The target is small ribosomal subunit protein bS6 from Candidatus Levybacteria: MRKYQLTLVTKSSDSAKKKAIDSVKGMLKAAKIEKEEELGEKDLAYSIKRETKGFYTNYLFSADSLPAGFEKRLNADENVLRFLVIKL

The starting binder is a nanobody (VHH) of 124 residues: QVQLQESGGGLVQAGDSLRLSCAASGRTSILNNMGWFRQAPGKEREFVAGISLSDGSTHYADFVKGRFTISRDNVKNTVYLQMNSLKPEDTAVYYCAAHKSPFLLLMPELYDYWGQGTQVTVSS

In silico complex, binder last:
Amino acid sequence: MRKYQLTLVTKSSDSAKKKAIDSVKGMLKAAKIEKEEELGEKDLAYSIKRETKGFYTNYLFSADSLPAGFEKRLNADENVLRFLVIKL
Amino acid sequence: QVQLQESGGGLVQAGDSLRLSCAASGRTSILNNMGWFRQAPGKEREFVAGISLSDGSTHYADFVKGRFTISRDNVKNTVYLQMNSLKPEDTAVYYCAAHKSPFLLLMPELYDYWGQGTQVTVSS
């Protein structure tokens, strides 16, 4: 098992946030999510997908590896503005 | 309530080393992580290195490639960035930053406390 951290930046509407979070948790079903922290809505340094604000959430999780296509699926999600995944 | 002061910047030649220091003062017991960012003119502030104040674990940006080392003096509330094999592209203002979150944060908008910055200039 390896530890990973995901910082997820979503559109701020409740609907968009929930859809993006549900998608992430669906991809991480085989992982152990150890901690989740909502950091809240913050101004973006520049517009992303016509948004000037984003909602920031952190996940700490353990898995043997990232799910196949994890980053590609996040890049394709219309509700995800930005993300960063690191192996700890 | 928390203040950060950088020092140790300057003008050096390519291949030289510098050691930056960041002294934390005030209510430092609320801090869980400290780190370094840098910003070149006309560019966005970017993560360089971070250290957990609880377990000492570290993380580095990919461009560091083993040239920089972050460390902490547990007694002095001071974090250091040892920068070796400096290149002209390392020229930037270097900022110390800190936050209360137990997460490692790589995005500058998530940091609560910032120093004023120290200039590092690397000539060819």

The site lies mostly across the target's β-strands, where hydrophobic residues such as Val9, Leu39, Leu60, Leu84 and Ile86 mix with polar and charged ones such as Gln5, Glu37, Tyr56 and Arg82. The nanobody covers this surface mainly with its CDR3 loop. Its CDR2 residue His59 also rests on target Ile86, and its framework residue Glu44 on target Tyr46. Residues are numbered sequentially along each chain, with no antibody numbering scheme.

Nothing here has been measured in the lab: the structures and all effects on binding are a model's predictions. Each round mutates the working design, meaning the best one so far.

## Round 1: Position 110

What happens when Leu110Phe puts an aromatic ring into CDR3? Predicted binding is weaker. The original leucine fits against target Leu39, Lys42 and Tyr56, while the mutant cannot be placed on the target with confidence. A branched aliphatic side chain probably suits this spot better than a larger, flat ring, and the leucine stays.

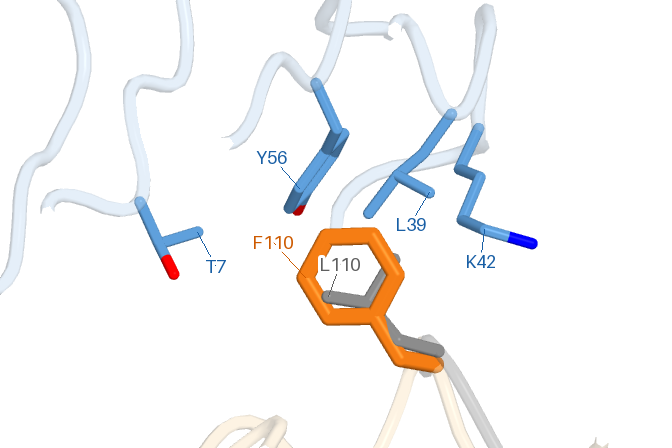
Leu110Phe beside target Leu39, Lys42 and Tyr56, with the old side chain in gray, the new one in orange and the target's residues in blue. The close-ups each come from a single predicted structure, whose polar contacts are dashed; the text follows the consensus of the predictions, so the two can differ.

## Round 2: Two valines

How does CDR3 respond to the shorter side chains of Leu105Val + Met107Val? The pair is expected to reduce affinity and is dropped. Binder Leu105 only grazes target Leu39 and Asn58, but Met107 lies against target Thr7, Val9, Tyr56 and Arg82. The mutant yields no reliable complex. Valine may lack the reach of methionine, although the two mutations cannot be judged separately.

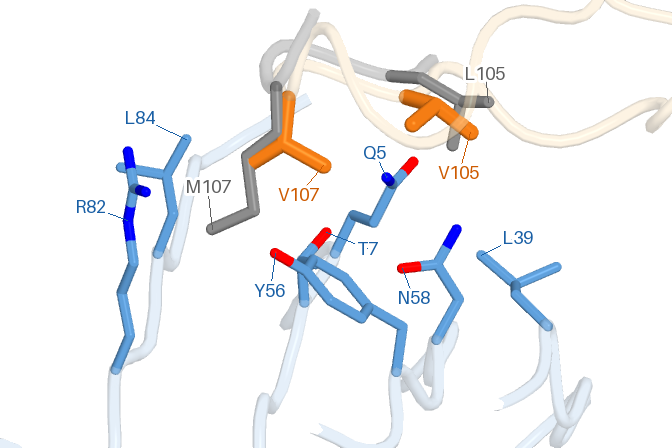
Leu105Val + Met107Val, with target Thr7, Leu39, Tyr56, Asn58 and Arg82.

## Round 3: A lysine in CDR2

Does the positive charge of Ser54Lys make a difference? Predicted binding is essentially unchanged. Neither serine nor lysine keeps up any contact with the target, so the charge appears to have no partner. The working design retains serine.

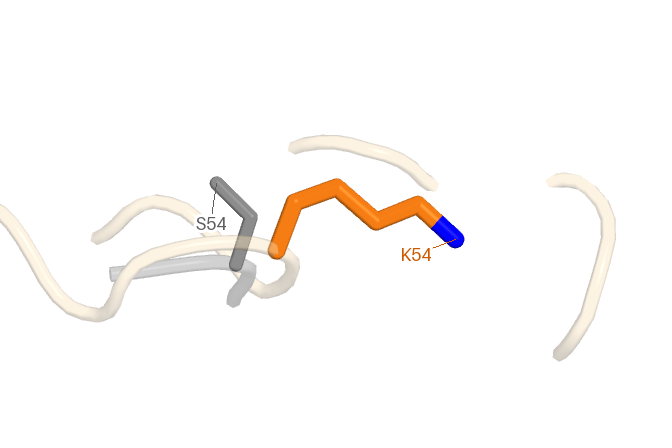
Ser54Lys, with no target residue near enough to draw.

## Round 4: Position 108

What does Pro108Glu do in the middle of CDR3? It is predicted to be harmless, but offers no gain and is not kept. Although its neighbors in the loop both touch the target, this position makes no lasting contact as proline or as glutamate. A residue can belong to the binding loop without belonging to the interface.

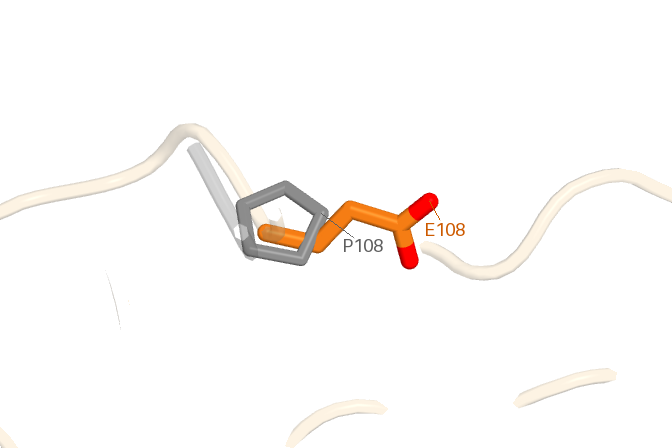
Pro108Glu, with no target residue within drawing range.

## Round 5: Isoleucine and arginine

What comes of Pro102Ile + Glu109Arg, which replaces a proline and reverses a charge in CDR3? Predicted binding is reduced, so the working design stands. Binder Pro102 just brushes target Lys35 and Glu37. Binder Glu109 does much more, leaning on and hydrogen bonding to target Tyr56 while forming a salt bridge with target Arg82.

The model finds no convincing placement for the mutant. Arginine facing arginine would turn attraction into repulsion, which makes the charge reversal the likelier cause, though it is not tested alone.

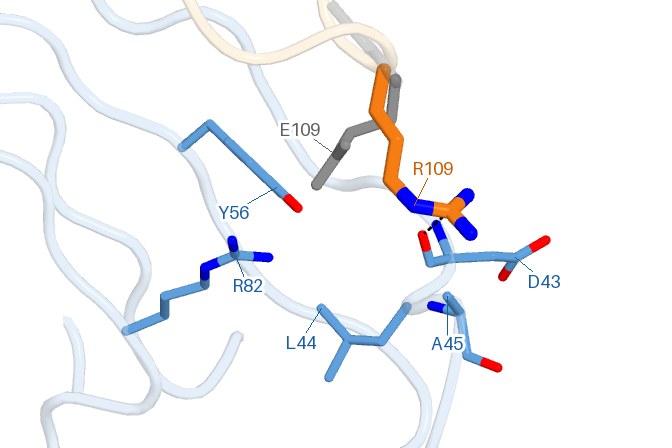
Glu109Arg near target Tyr56 and Arg82.

## Round 6: Two tyrosines

How does the design fare with Phe103Tyr + Leu110Tyr? This pair is predicted to be harmful and is set aside. In CDR3, Phe103 nestles among target Gln5, Lys35, Glu37, Asn58, Tyr59 and Leu60, a reminder that even charged residues offer carbon surface for a ring to rest on.

There is no trustworthy structure of the mutant complex. The added hydroxyl may be awkward to bury, but round 1 suggests that a ring at binder position 110 could explain the loss by itself.

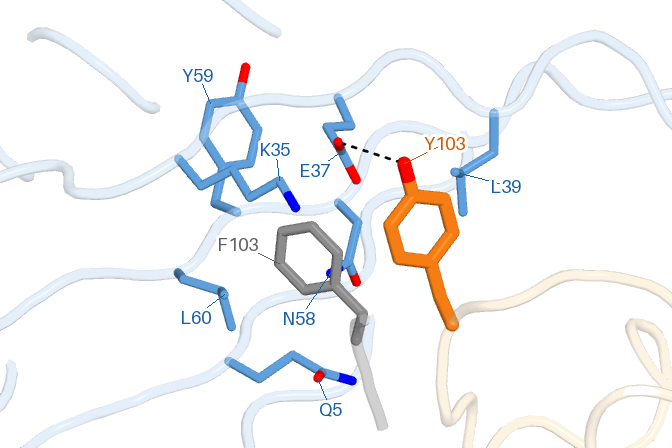
Phe103Tyr among target Gln5, Lys35, Glu37, Asn58, Tyr59 and Leu60.

## Round 7: Tryptophan and tyrosine

And if the pair is Phe103Trp + Leu110Tyr? Predicted binding is again weaker, and neither mutation is kept. Both enlarge CDR3 side chains that already sit against the target, around its Leu60 and Tyr56 respectively, and the mutant's position becomes uncertain. Crowding is plausible, but with Leu110Tyr present, the effect of tryptophan remains unknown.

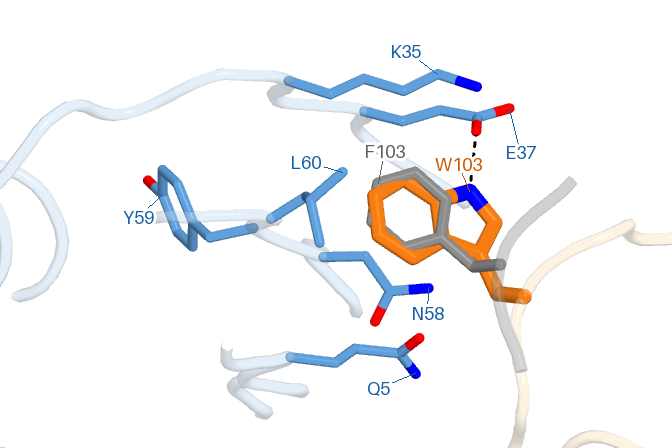
Phe103Trp with target Gln5, Lys35, Glu37, Asn58, Tyr59 and Leu60.

## Round 8: Tyrosine and aspartate

What is the effect of making CDR3 more polar through Phe103Tyr + Leu105Asp? The change is expected to reduce affinity, and it is discarded. The model cannot settle on a bound arrangement. Aspartate may be costly where leucine skims hydrophobic target Leu39, or the tyrosine hydroxyl may disturb the ring's fit around target Asn58 and Leu60. Either or both could be responsible.

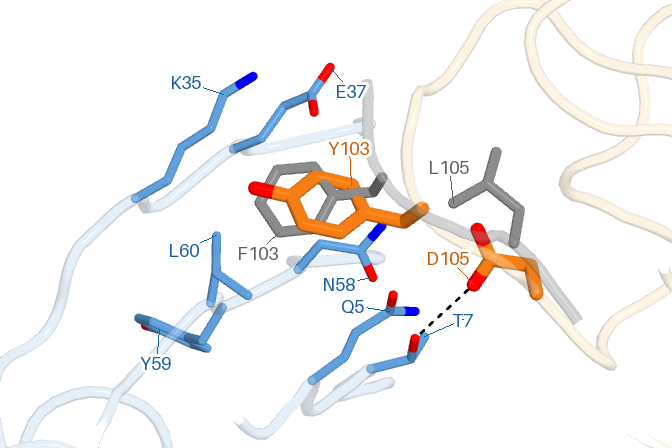
Phe103Tyr + Leu105Asp, shown with target Gln5, Glu37, Asn58 and Leu60.

## Round 9: Glycine and tyrosine

Does Pro102Gly + Leu110Tyr suit CDR3? Predicted binding is reduced, and both original residues stay. With no dependable complex to inspect, the reason is an inference. Glycine may loosen the loop, while tyrosine may not fit where leucine meets target Leu39, Lys42 and Tyr56. Every variant with a ring at binder position 110 has so far lost ground.

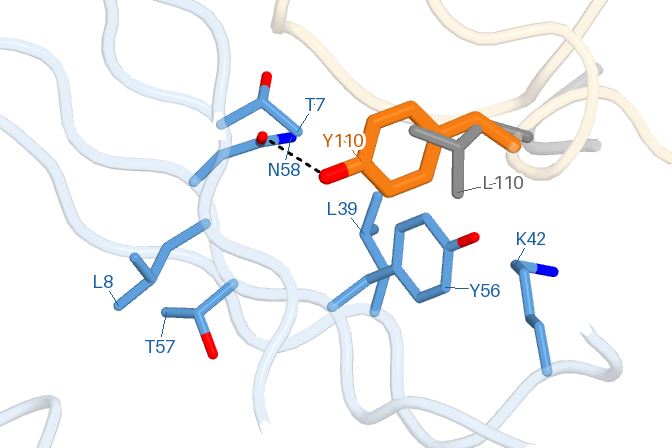
Leu110Tyr next to target Leu39, Lys42 and Tyr56.

## Round 10: A tyrosine in CDR1

What does Asn33Tyr bring to CDR1? The mutation is predicted to be harmful and is not adopted. The asparagine has no stable contact with the target, yet the tyrosine version cannot be docked with confidence. The contacts do not explain this, though a bulky ring might disturb the nanobody's own loops.

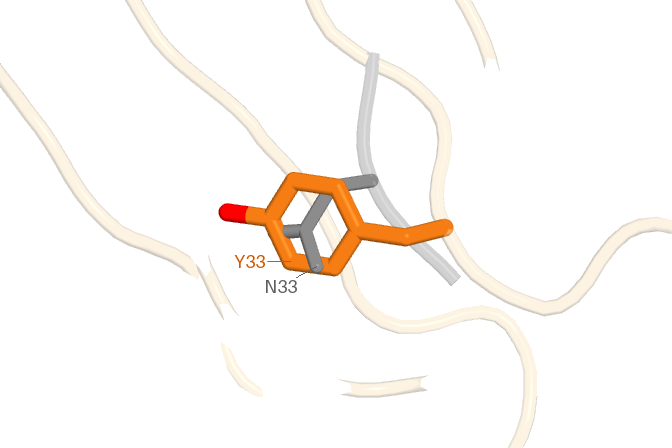
Asn33Tyr, with no target residue close enough to appear.

## Round 11: Position 102

How much does Pro102Leu matter on its own? Predicted binding stays about the same, so proline remains. Leucine touches target Lys35 and Glu37 only lightly, just as proline does. CDR3 does not seem to need proline's rigidity here, which adds to the suspicion that the partner mutations drive the losses in rounds 5 and 9.

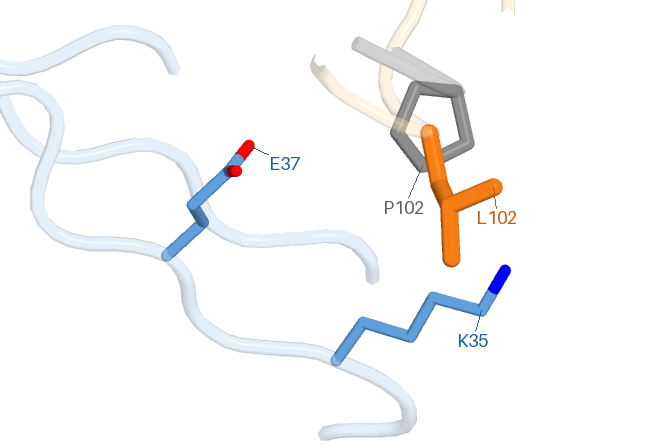
Pro102Leu alongside target Lys35 and Glu37.

## Round 12: Position 104

What happens when Leu104Phe puts a ring at this point in CDR3? Predicted binding is much stronger, and the mutant becomes the working design. The residue keeps its backbone hydrogen bond to target Gln5, while its side-chain packing moves from target Ile86 to Leu88. The longer, broader phenylalanine plausibly covers this hydrophobic edge of the site more effectively. Target Ile86 still has binder His59 and Leu106 against it.

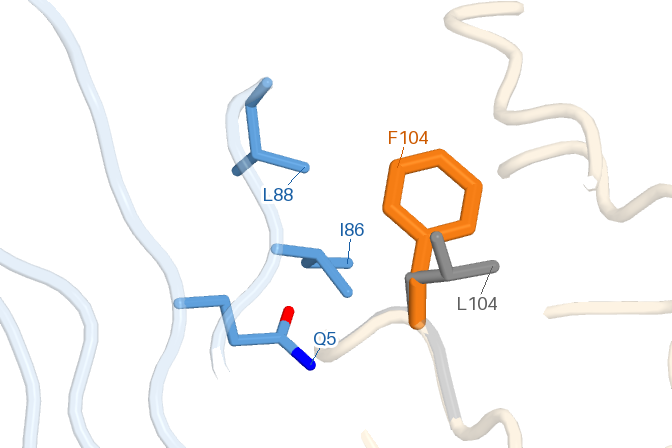
Leu104Phe with target Gln5, Ile86 and Leu88.

## Round 13: Position 108 revisited

Does Pro108Glu behave differently now that the binder carries Phe104? Predicted binding is once more about unchanged. Neither the old nor the new side chain engages the target consistently, and the working design keeps its proline.

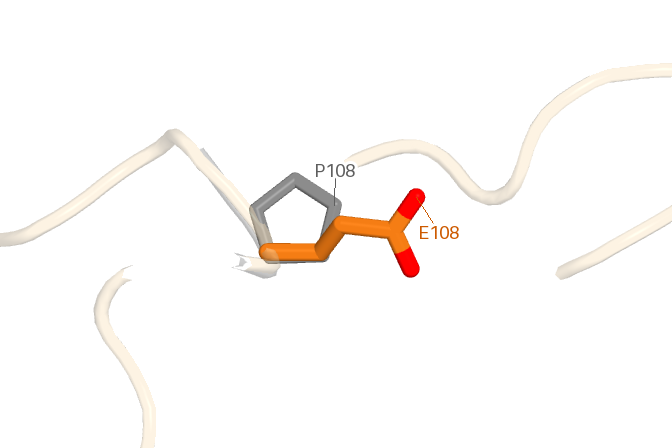
Pro108Glu, with no target residue close enough to show.

## Round 14: An added hydroxyl

What difference does the single extra hydroxyl of Phe104Tyr make? It is expected to reduce affinity sharply, so phenylalanine stays. Tyrosine makes the same backbone hydrogen bond to target Gln5 and still rests on target Leu88, so the contacts alone give no explanation. One possibility is that the hydroxyl gives up contact with water without finding a hydrogen-bond partner in return.

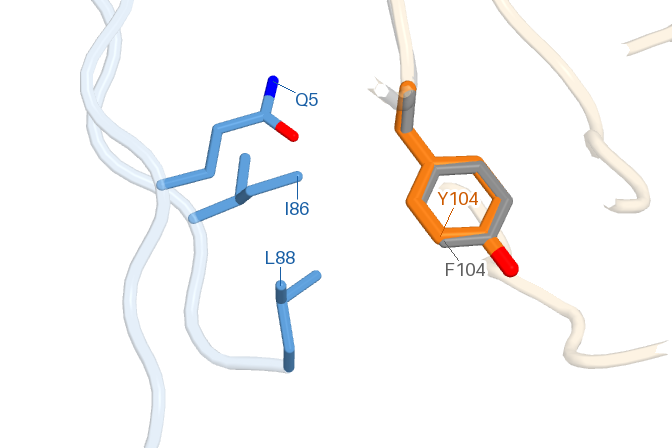
Phe104Tyr beside target Gln5, Ile86 and Leu88.

## Round 15: Serine and glutamine

How does CDR3 take the polar pair Leu105Ser + Leu106Gln? Predicted binding is far weaker, and both leucines are retained. Serine loses the light touch on target Leu39 and Asn58. Binder Leu106 sits on target Leu84 and Ile86, whereas glutamine holds only Leu84.

Elsewhere, binder Phe104 slips from target Leu88 to Ile86, and binder Glu44 picks up target Tyr46, a starting contact that the working design lacks. The likely problem is poorer cover of a hydrophobic patch, though neither mutation is isolated.

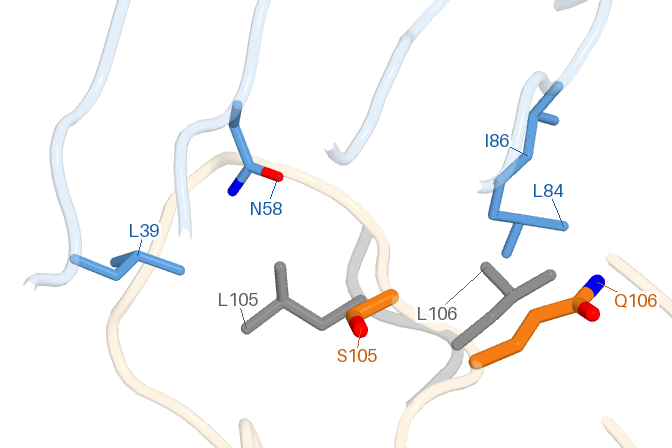
Leu105Ser + Leu106Gln with target Leu39, Asn58, Leu84 and Ile86.

## Round 16: Phenylalanine and threonine

What about Leu105Phe + Met107Thr, enlarging one CDR3 side chain and shortening another? The combination is predicted to be very harmful and is rejected. No credible complex emerges. As in round 2, a short, branched residue may fail to span the surface that methionine covers, from target Thr7 and Val9 to Tyr56 and Arg82. Both rounds also change binder Leu105, however, so that loss may matter too.

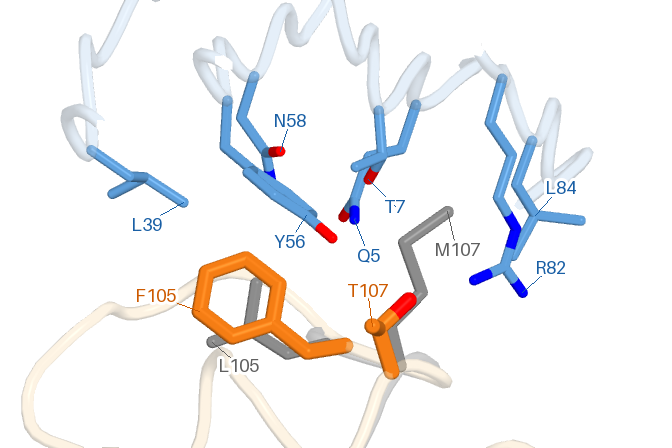
Leu105Phe + Met107Thr among target Thr7, Leu39, Tyr56, Asn58 and Arg82.

## Round 17: Charges in two loops

What follows from His59Arg + Ser101Asp, in CDR2 and CDR3 respectively? Predicted binding is greatly reduced, and the pair is left behind. Arginine preserves the packing on target Ile86 and adds a hydrogen bond to the backbone of target Lys87. Aspartate, however, replaces serine's hydrogen bond to target Glu37 with a close meeting of negative charges.

Binder Phe103 also loses target Gln5 and Tyr59, and binder Phe104 loses target Leu88, although the framework's Glu44 regains target Tyr46. Repulsion that unseats CDR3 is a reasonable reading, but arginine's own effect is unknown.

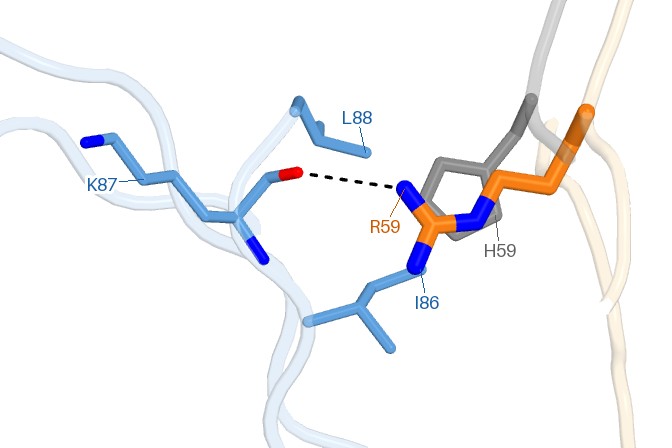
His59Arg near target Ile86, Lys87 and Leu88.

## Round 18: Glycine and glutamate

How does Asn33Gly + Pro108Glu, spanning CDR1 and CDR3, turn out? Predicted binding is improved, and both mutations join the working design. Glycine, like the asparagine before it, has no persistent target contact. Binder Glu108 now grazes target Ala45, and binder Phe103 extends its packing to target Glu36.

Because Pro108Glu alone changes little, the gain seems to need Asn33Gly, either by itself or in combination. Removing a side chain there might give CDR3 room to settle, which would also fit the loss with bulky tyrosine in round 10.

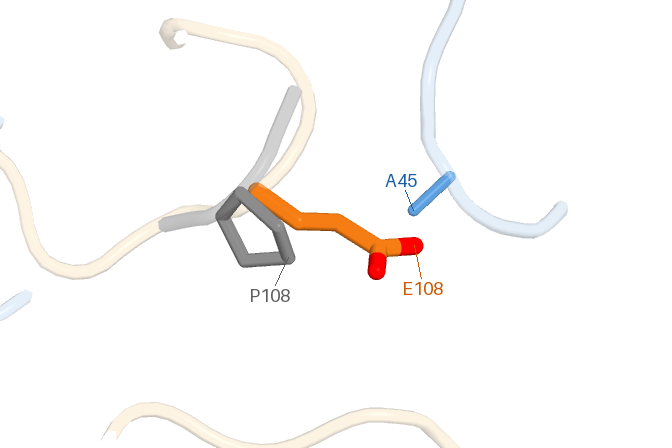
Pro108Glu and target Ala45.

## Round 19: Lysine and proline

What does Phe103Lys + Phe104Pro do to CDR3? Predicted binding is much weaker, so the working design is left as it is. The model no longer places the nanobody reliably. Both rings are gone, one from the patch around target Leu60 and the other from target Leu88. Proline also restricts the backbone and lacks an amide hydrogen, so it may disrupt the hydrogen bond to target Gln5.

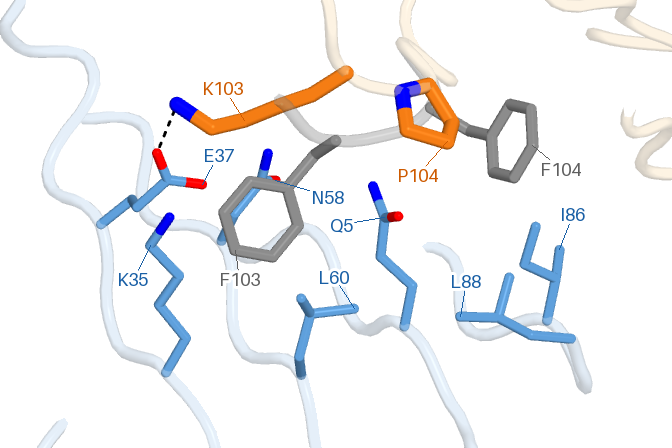
Phe103Lys + Phe104Pro with target Gln5, Lys35, Glu37, Leu60 and Leu88.

## The final design

The best design is the one from round 18, carrying Asn33Gly + Leu104Phe + Pro108Glu. Its predicted binding is much stronger than that of the starting nanobody, and its interface is modelled with confidence.

Its sequence is: QVQLQESGGGLVQAGDSLRLSCAASGRTSILNGMGWFRQAPGKEREFVAGISLSDGSTHYADFVKGRFTISRDNVKNTVYLQMNSLKPEDTAVYYCAAHKSPFFLLMEELYDYWGQGTQVTVSS

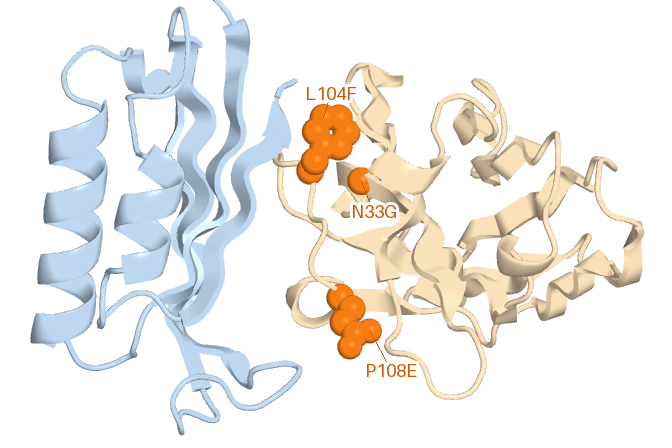
The whole final complex, with the target in pale blue, the binder in pale orange and the side chains that differ from the start as orange spheres.

## What this target wants

The predictions favor a hydrophobic CDR3 laid across the target's strands. Binder Phe103 occupies the patch around target Asn58 and Leu60, and binder Phe104 reaches target Leu88 while its backbone bonds to target Gln5. At binder position 104, phenylalanine is strongly preferred to both leucine and tyrosine. Nonaromatic side chains complete the loop's packing: Leu106 on target Leu84 and Ile86, the long Met107 on target Thr7, Val9, Tyr56 and Arg82, and Leu110 on target Leu39, Lys42 and Tyr56. From CDR2, His59 helps cover target Ile86.

Around this core, the favored designs match the target's charged residues, with neutral Ser101 hydrogen bonding to target Glu37 and acidic Glu109 pairing with target Arg82. Binder positions 54, 102 and 108 tolerate the single mutations tried, and glycine at 33 together with glutamate at 108 is expected to enhance affinity.

The clearest things to avoid in the binder, each predicted to be harmful alone, are phenylalanine at 110 and tyrosine at 33 or 104. With less certainty, since the evidence comes from paired mutations, the predictions also argue against replacing Phe103, shortening Met107, making Leu105 and Leu106 polar, or setting a like charge opposite target Glu37 or Arg82.